# Mutating a nanobody against a Spo0A homolog

The starting design is a 113-residue nanobody that sits with CDR1 against one helix of its target and CDR3 reaching across a neighboring strand to the C-terminal helix. The target is a stage 0 sporulation protein A homolog from Bacillota, possibly just one domain of it.

Target sequence: MNINEMTVLICDDSMFARKKLSMSISGFGVKAVYEAADGEEAVSKYKEFKPDVVFMDIIMPKVTGIEALKQIIAEDPDAKVIMASSVGTQSHLKDALKSGAVDFLQKPIADNDALNVLENVAKGVL

Starting nanobody: DVQLVESGGGLVQPGGSLRLSCAASESLFEFLIIAWYRQGPGEQRELVAVISPEGSTIYADSVKGRFTISRDNAKNMVYLLMSNLRPEDTAVYYCNRPTSSPWGQGTQVTVSS

In silico complex, binder last:
Amino acid sequence: MNINEMTVLICDDSMFARKKLSMSISGFGVKAVYEAADGEEAVSKYKEFKPDVVFMDIIMPKVTGIEALKQIIAEDPDAKVIMASSVGTQSHLKDALKSGAVDFLQKPIADNDALNVLENVAKGVL
Amino acid sequence: DVQLVESGGGLVQPGGSLRLSCAASESLFEFLIIAWYRQGPGEQRELVAVISPEGSTIYADSVKGRFTISRDNAKNMVYLLMSNLRPEDTAVYYCNRPTSSPWGQGTQVTVSS
Repeated sequence: MNINEMTVLICDDSMFARKKLSMSISGFGVKAVYEAADGEEAVSKYKEFKPDVVFMDIIMPKVTGIEALKQIIAEDPDAKVIMASSVGTQSHLKDALKSGAVDFLQKPIADNDALNVLENVAKGVL
Repeated sequence: DVQLVESGGGLVQPGGSLRLSCAASESLFEFLIIAWYRQGPGEQRELVAVISPEGSTIYADSVKGRFTISRDNAKNMVYLLMSNLRPEDTAVYYCNRPTSSPWGQGTQVTVSS
């Protein structure tokens, strides 16, 4: 598939981090970008939109990113979820990867890394 | 970030074989998708092979049937066994995660006629 056919969900409770990544991904020419500010909204929007890629912050209110990941994978084992990690969340990465996350990226997510994820999902590598 | 170190390159005759190694010190390595890439002289870097944590593999058409990617999670190692090497396989070979931009030093493979 092409990047311009892809849909992306960005899940982060920090409005600054979420909007910054959303702007970068929109700039790559994807079909749509959806946003969630907590894990409950992340699960709801995944069910509604079935995005091709999810960027998921590990720590979020209500439902954590790890809990949201587990619910998403339970419903769609083929979900492509990339965890967004920061200092102090490394202990959660093993659980996330075991639970079906594709990989992780260090926050702030660089434009090149976000683009690499999109391209490799489009190619079927991820 | 996960740091990956390539090794095992060298000079080999056409038709020969070589095994490349990709090593990490990180305990998360066994859960990650790892890929081999190569960049020949004056060329863009290209994907060669991919291996999932579960052992599923993808190969570029140019290397199918000649190259084998494998992993040993107990040792945090991914390998690329290259057989029936051709001069066109001459390149610097890199291992990386398909999600990451930072590249290691790579390992040079030279197939000399």

Numbering runs sequentially along each chain, not by an antibody scheme. In CDR1, L28, F31 and L32 gather around target L97. In CDR3, R97 forms a salt bridge with target D103, while P98 and T99 lie against target L126. The nanobody's I33 and V50 help cover the target's tail, V125 and L126.

All structures and binding changes here are computed, not measured. Each round mutates the best design so far, and only improvements are carried forward.

## Round 1: I58W/R97K

For I58W/R97K, the predicted call is worse. In CDR2, W58 rests on target V125, which I58 only grazed, and K97 keeps the arginine's salt bridge to target D103 and hydrogen bond to the F104 backbone. Elsewhere, nanobody L47 gains contact with V125, but V2 and P98 lose packing, which may outweigh the gains.

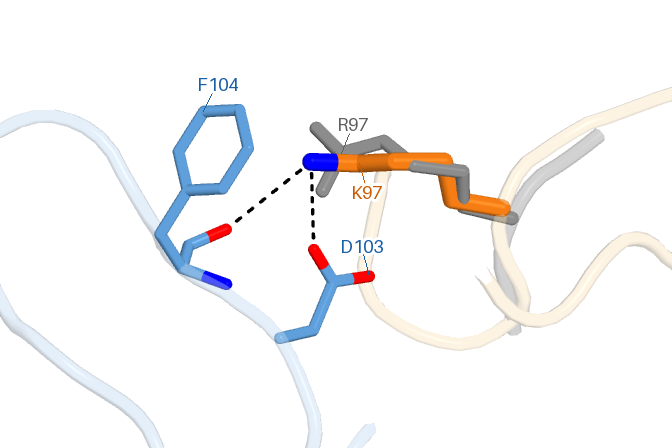
R97K beside target D103 and F104, with the old side chain gray, the new one orange and target residues blue. Throughout, dashed lines are the polar contacts of just the one model drawn; only those that persist from model to model count as bonds in the text.

## Round 2: L28M/T99W

In terms of predicted binding, L28M/T99W makes the nanobody far inferior to the best design so far. The variant cannot be placed reliably. L28 lay against target L93, K94, L97 and F104, and T99 fitted among D103, V117 and L126. Methionine is a mild substitution, so I suspect the tryptophan's bulk, though the pair cannot be separated.

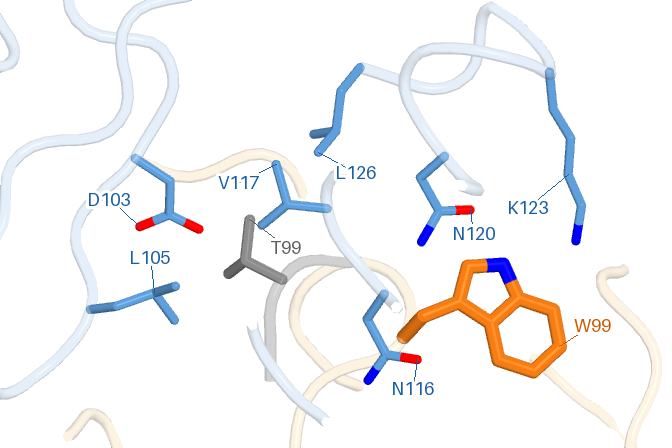
T99W laid onto the earlier pose, with target D103, L105, V117 and L126.

## Round 3: T99V/S100R

With T99V/S100R, the nanobody is predicted to bind more tightly, and both mutations are kept. Valine has threonine's shape without the hydroxyl: it gives up a hydrogen bond to target D103 but adds packing on L105, which plausibly suits this largely hydrophobic spot. S100 hardly reached the target, whereas R100 leans on L105, pairs with D113 and hydrogen-bonds through its backbone to N116. Either mutation could supply the gain.

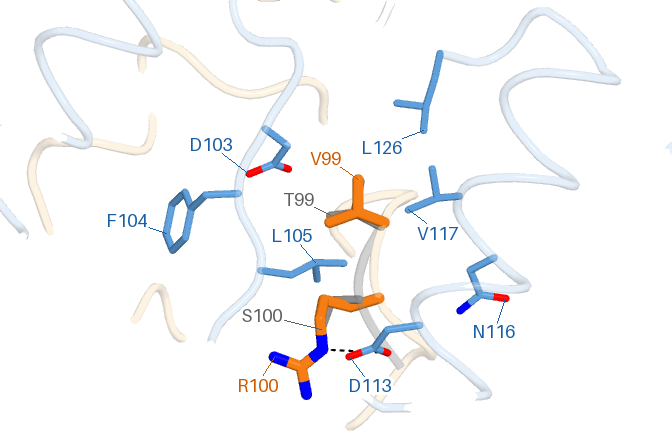
T99V/S100R among target D103, L105, D113, N116 and V117.

## Round 4: S27D/R100K

S27D/R100K comes out about the same in the prediction, so it is set aside. S27, in CDR1, only brushed target K94, and the aspartate makes no lasting contact despite its complementary charge. K100 retains the packing on target L105 and the D113 salt bridge, losing the N116 hydrogen bond. Lysine seems an adequate substitute in this pose.

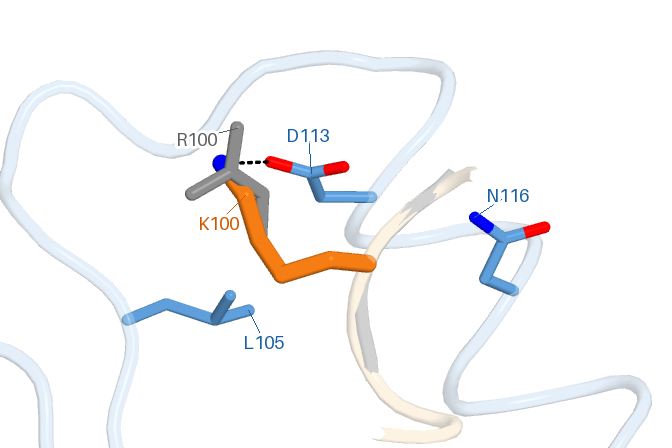
R100K with target L105, D113 and N116.

## Round 5: R97E/P98M

R97E/P98M is expected to bind far more weakly than the best design so far, and no dependable pose emerges. Glutamate would put a negative charge where R97 paired with target D103. Methionine removes a proline that nestled against target N120, V125 and L126 and probably stiffened CDR3. Repulsion and a looser loop are both plausible causes.

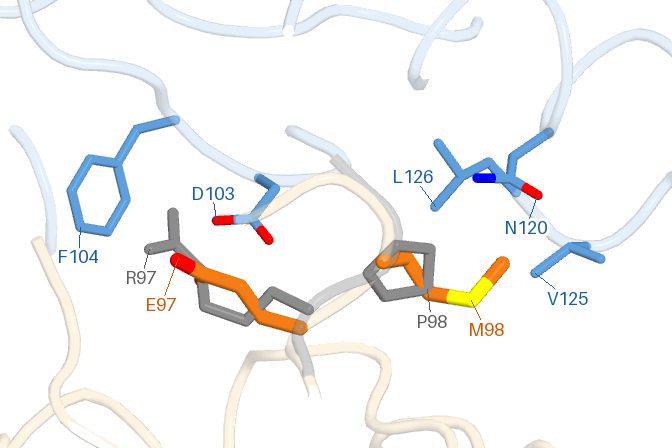
R97E/P98M laid onto the earlier pose, with target D103, F104, N120, V125 and L126.

## Round 6: F31S/S101D

With F31S/S101D, modelled binding falls sharply, and the nanobody's position becomes uncertain. F31 spread across target K94, L97 and K98, a helical surface that serine is too small to cover. S101 hydrogen-bonded to target N116 and, through its backbone, to D113, so an aspartate there would bring like charges together. Both changes could hurt.

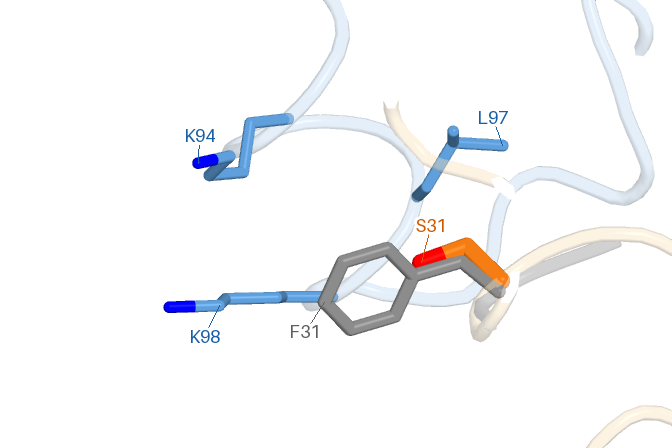
F31S laid onto the earlier pose, with target K94, L97 and K98.

## Round 7: L28F/R100V

For L28F/R100V, the computed call is no real difference. F28 keeps the leucine's contacts with target K94, L97 and F104 but loses L93. V100 holds only the backbone hydrogen bond to target N116, giving up L105 and the D113 salt bridge. Unless the phenylalanine compensates, that salt bridge appears to contribute little.

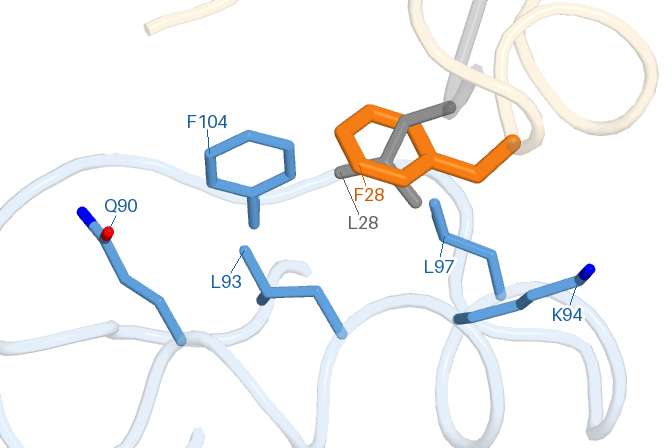
L28F beside target L93, K94, L97 and F104.

## Round 8: V50R/S101H

In predicted binding, V50R/S101H is on par with the best design so far. In CDR2, R50 still lies against target V125 and adds a hydrogen bond to its backbone. H101 trades the serine's hydrogen bond to target N116 for packing on N112 and N116, while its backbone still holds D113. The new contacts bring no evident net benefit.

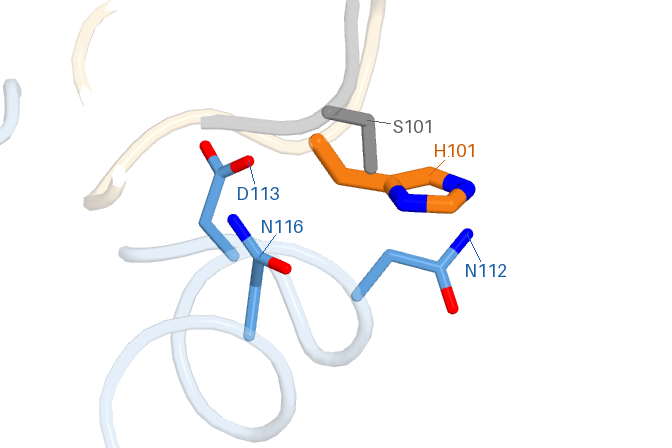
S101H with target N112, D113 and N116.

## Round 9: V99G/S101P

With V99G/S101P, the nanobody is expected to bind much less tightly, and the model finds no convincing placement. Glycine removes the side chain that filled the space among target D103, L105, V117 and L126. Proline lacks the amide hydrogen that S101 probably offered to target D113. Together they may also reshape CDR3.

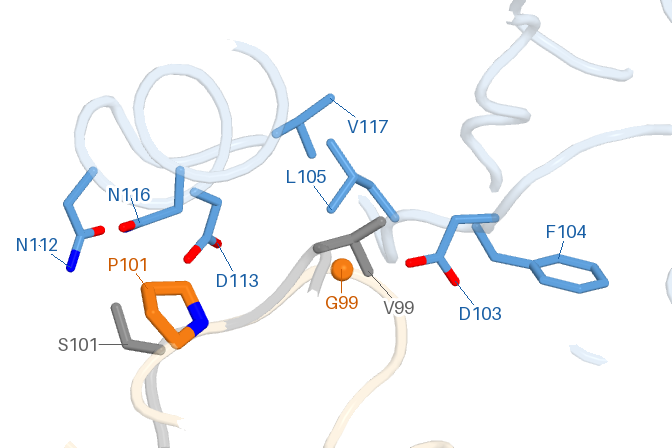
V99G/S101P with target D103, L105, D113, N116 and V117.

## Round 10: I58R/S101A

For I58R/S101A, the predicted call is better, and the pair is carried forward. Where I58 merely skimmed the target's tail, R58 hydrogen-bonds to the backbone of K123 and G124. Arginine is well suited to reaching exposed carbonyls at a helix end. A101 loses the hydrogen bond to target N116, keeps the backbone bond to D113 and touches N112. The arginine looks the likelier contributor, but neither is tested alone.

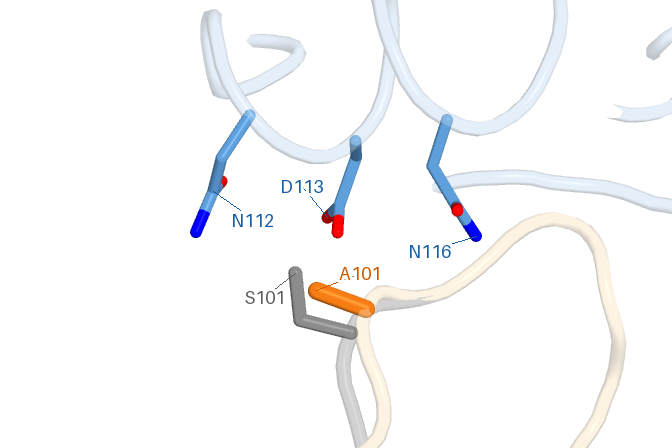
S101A with target N112, D113 and N116.

## Round 11: R97I/P102I

R97I/P102I is predicted to outdo the best design so far, and takes its place. I97 scarcely reaches target D103, abandoning both the salt bridge and the hydrogen bond to the F104 backbone. Neither proline nor isoleucine at nanobody position 102 makes steady contact.

The surrounding contacts shift, however. Nanobody V99 now reaches target I82, L47 meets V125 and R58 settles against G124, while V2 and L28 let go of F104 and L28 also leaves L93. My inference is that the nanobody reseats more snugly around the target's C-terminal end.

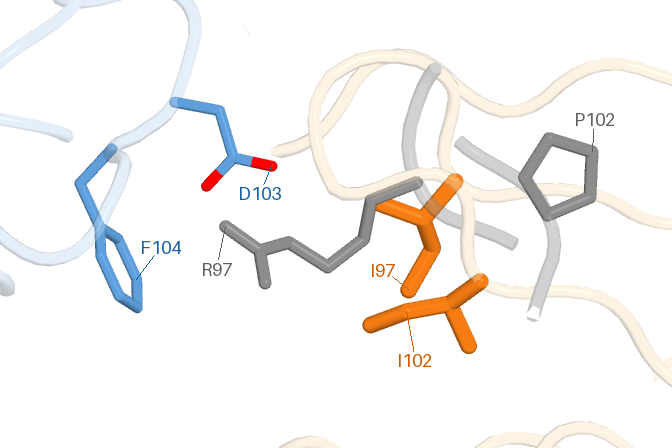
R97I/P102I with target D103 and F104.

## Round 12: R58Y/P98A

With R58Y/P98A, predicted binding is far weaker. Y58 makes no stable contact, so the hydrogen bonds to target K123 and G124 disappear. A98 keeps a backbone bond to target N116 and adds one to N120, but loses the proline's packing on V125. Both mutations loosen the hold on the tail, which probably explains the drop.

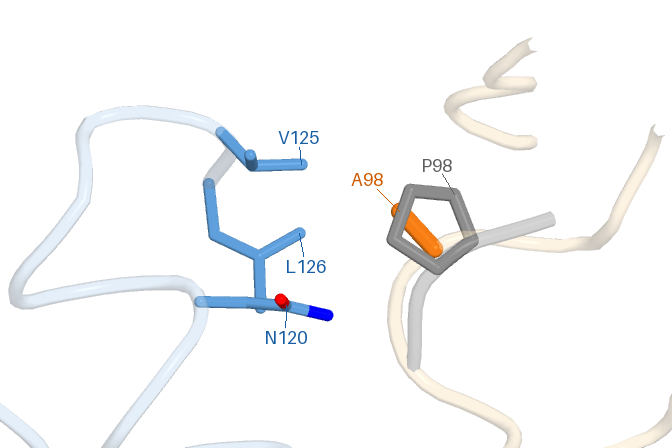
P98A with target N120, V125 and L126.

## Round 13: F31L/I97V

For F31L/I97V, the modelled call is worse. L31 still touches target L97 and K98 but no longer reaches K94, while V97 stays as peripheral to target D103 as the isoleucine was. The lost coverage suggests that the broad ring at nanobody position 31 matters, consistent with round 6, though valine could also support CDR3 less well.

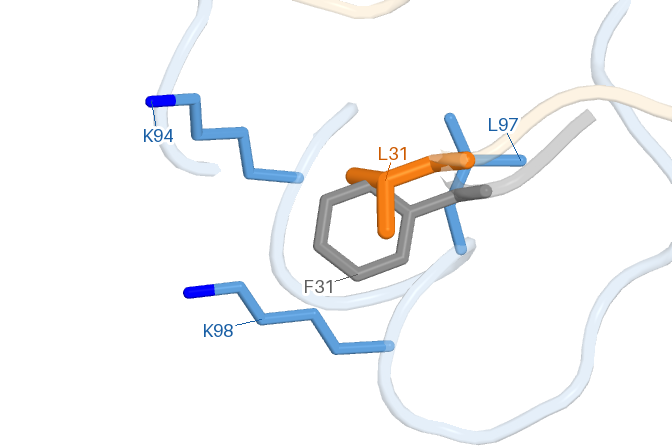
F31L with target K94, L97 and K98.

## Round 14: R58E/V99H

In computed binding, R58E/V99H falls far below the best design so far, without a trustworthy pose. Glutamate cannot donate the hydrogen bonds that R58 made to the target's backbone. Histidine brings a larger, polar ring into the space V99 occupied among target I82, D103, L105 and L126. Either could unseat the nanobody.

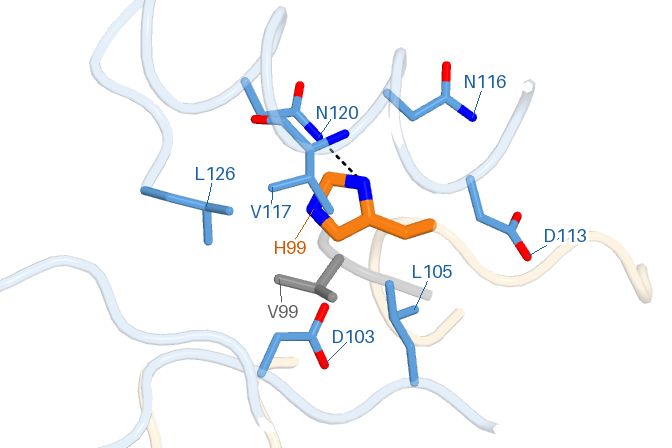
V99H with target D103, L105, V117 and L126.

## Round 15: R58K/R100Y

With R58K/R100Y, the nanobody is predicted to bind much more weakly, and its pose is unresolved. Lysine keeps the charge at position 58, but may not span the target's K123 and G124 backbone as arginine does. In the best design so far, R100 now lies against target F104 and pairs with D103, the former partner of nanobody R97. Tyrosine cannot make that salt bridge, which may matter more than the one lost in round 7.

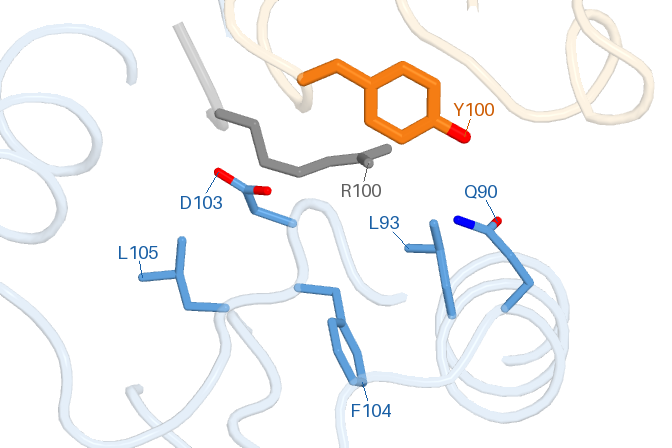
R100Y with target D103, F104 and L105.

## Round 16: L32W/R58I

For L32W/R58I, the predicted call is far worse, with no secure placement. L32, in CDR1, sat against target L97 and D103, where tryptophan may be too large. Restoring isoleucine at position 58 removes the hydrogen bonds to target K123 and G124. Earlier designs docked with I58, so I suspect crowding by W32 contributes.

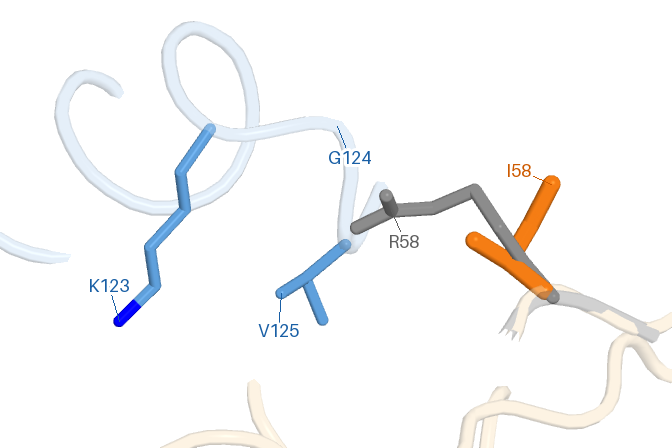
R58I laid onto the earlier pose, with target K123, G124 and V125.

## The final design

The overall best is the round 11 design, I58R/R97I/T99V/S100R/S101A/P102I. It is predicted to bind far better than the start, with a confidently modelled interface.

Final nanobody: DVQLVESGGGLVQPGGSLRLSCAASESLFEFLIIAWYRQGPGEQRELVAVISPEGSTRYADSVKGRFTISRDNAKNMVYLLMSNLRPEDTAVYYCNIPVRAIWGQGTQVTVSS

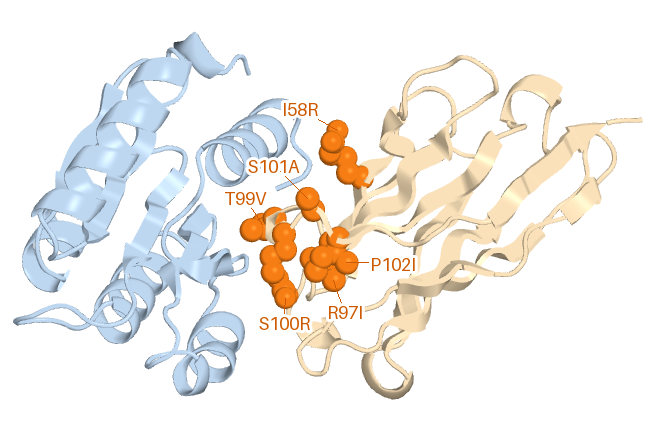
The final complex, with the target pale blue, the nanobody pale orange and the mutated side chains as orange spheres.

## What this target wants

The predictions favor hydrophobic contact at several sites, bordered by polar interactions, although paired mutations leave each individual preference an inference.

On the target's K94/L97/K98 helix, they favor an aromatic at nanobody position 31, flanked by leucines at 28 and 32, with phenylalanine apparently tolerated at 28. Among target I82, L105 and L126, they favor a compact, branched hydrophobe at nanobody position 99, namely valine. The target's tail is covered by nanobody I33, L47, V50 and P98, with R58 bonding to the K123 and G124 backbone and Y37 to K123.

Target D103 ends up paired with nanobody R100, while the favored design has isoleucine at 97 and 102, neither making much direct contact, and alanine at 101.

The predictions argue against glycine or bulky rings at nanobody position 99, shrinking F31, enlarging L32, and replacing P98, R58 or the final design's R100. They also disfavor proline at 101 and acidic side chains facing target D103 or D113.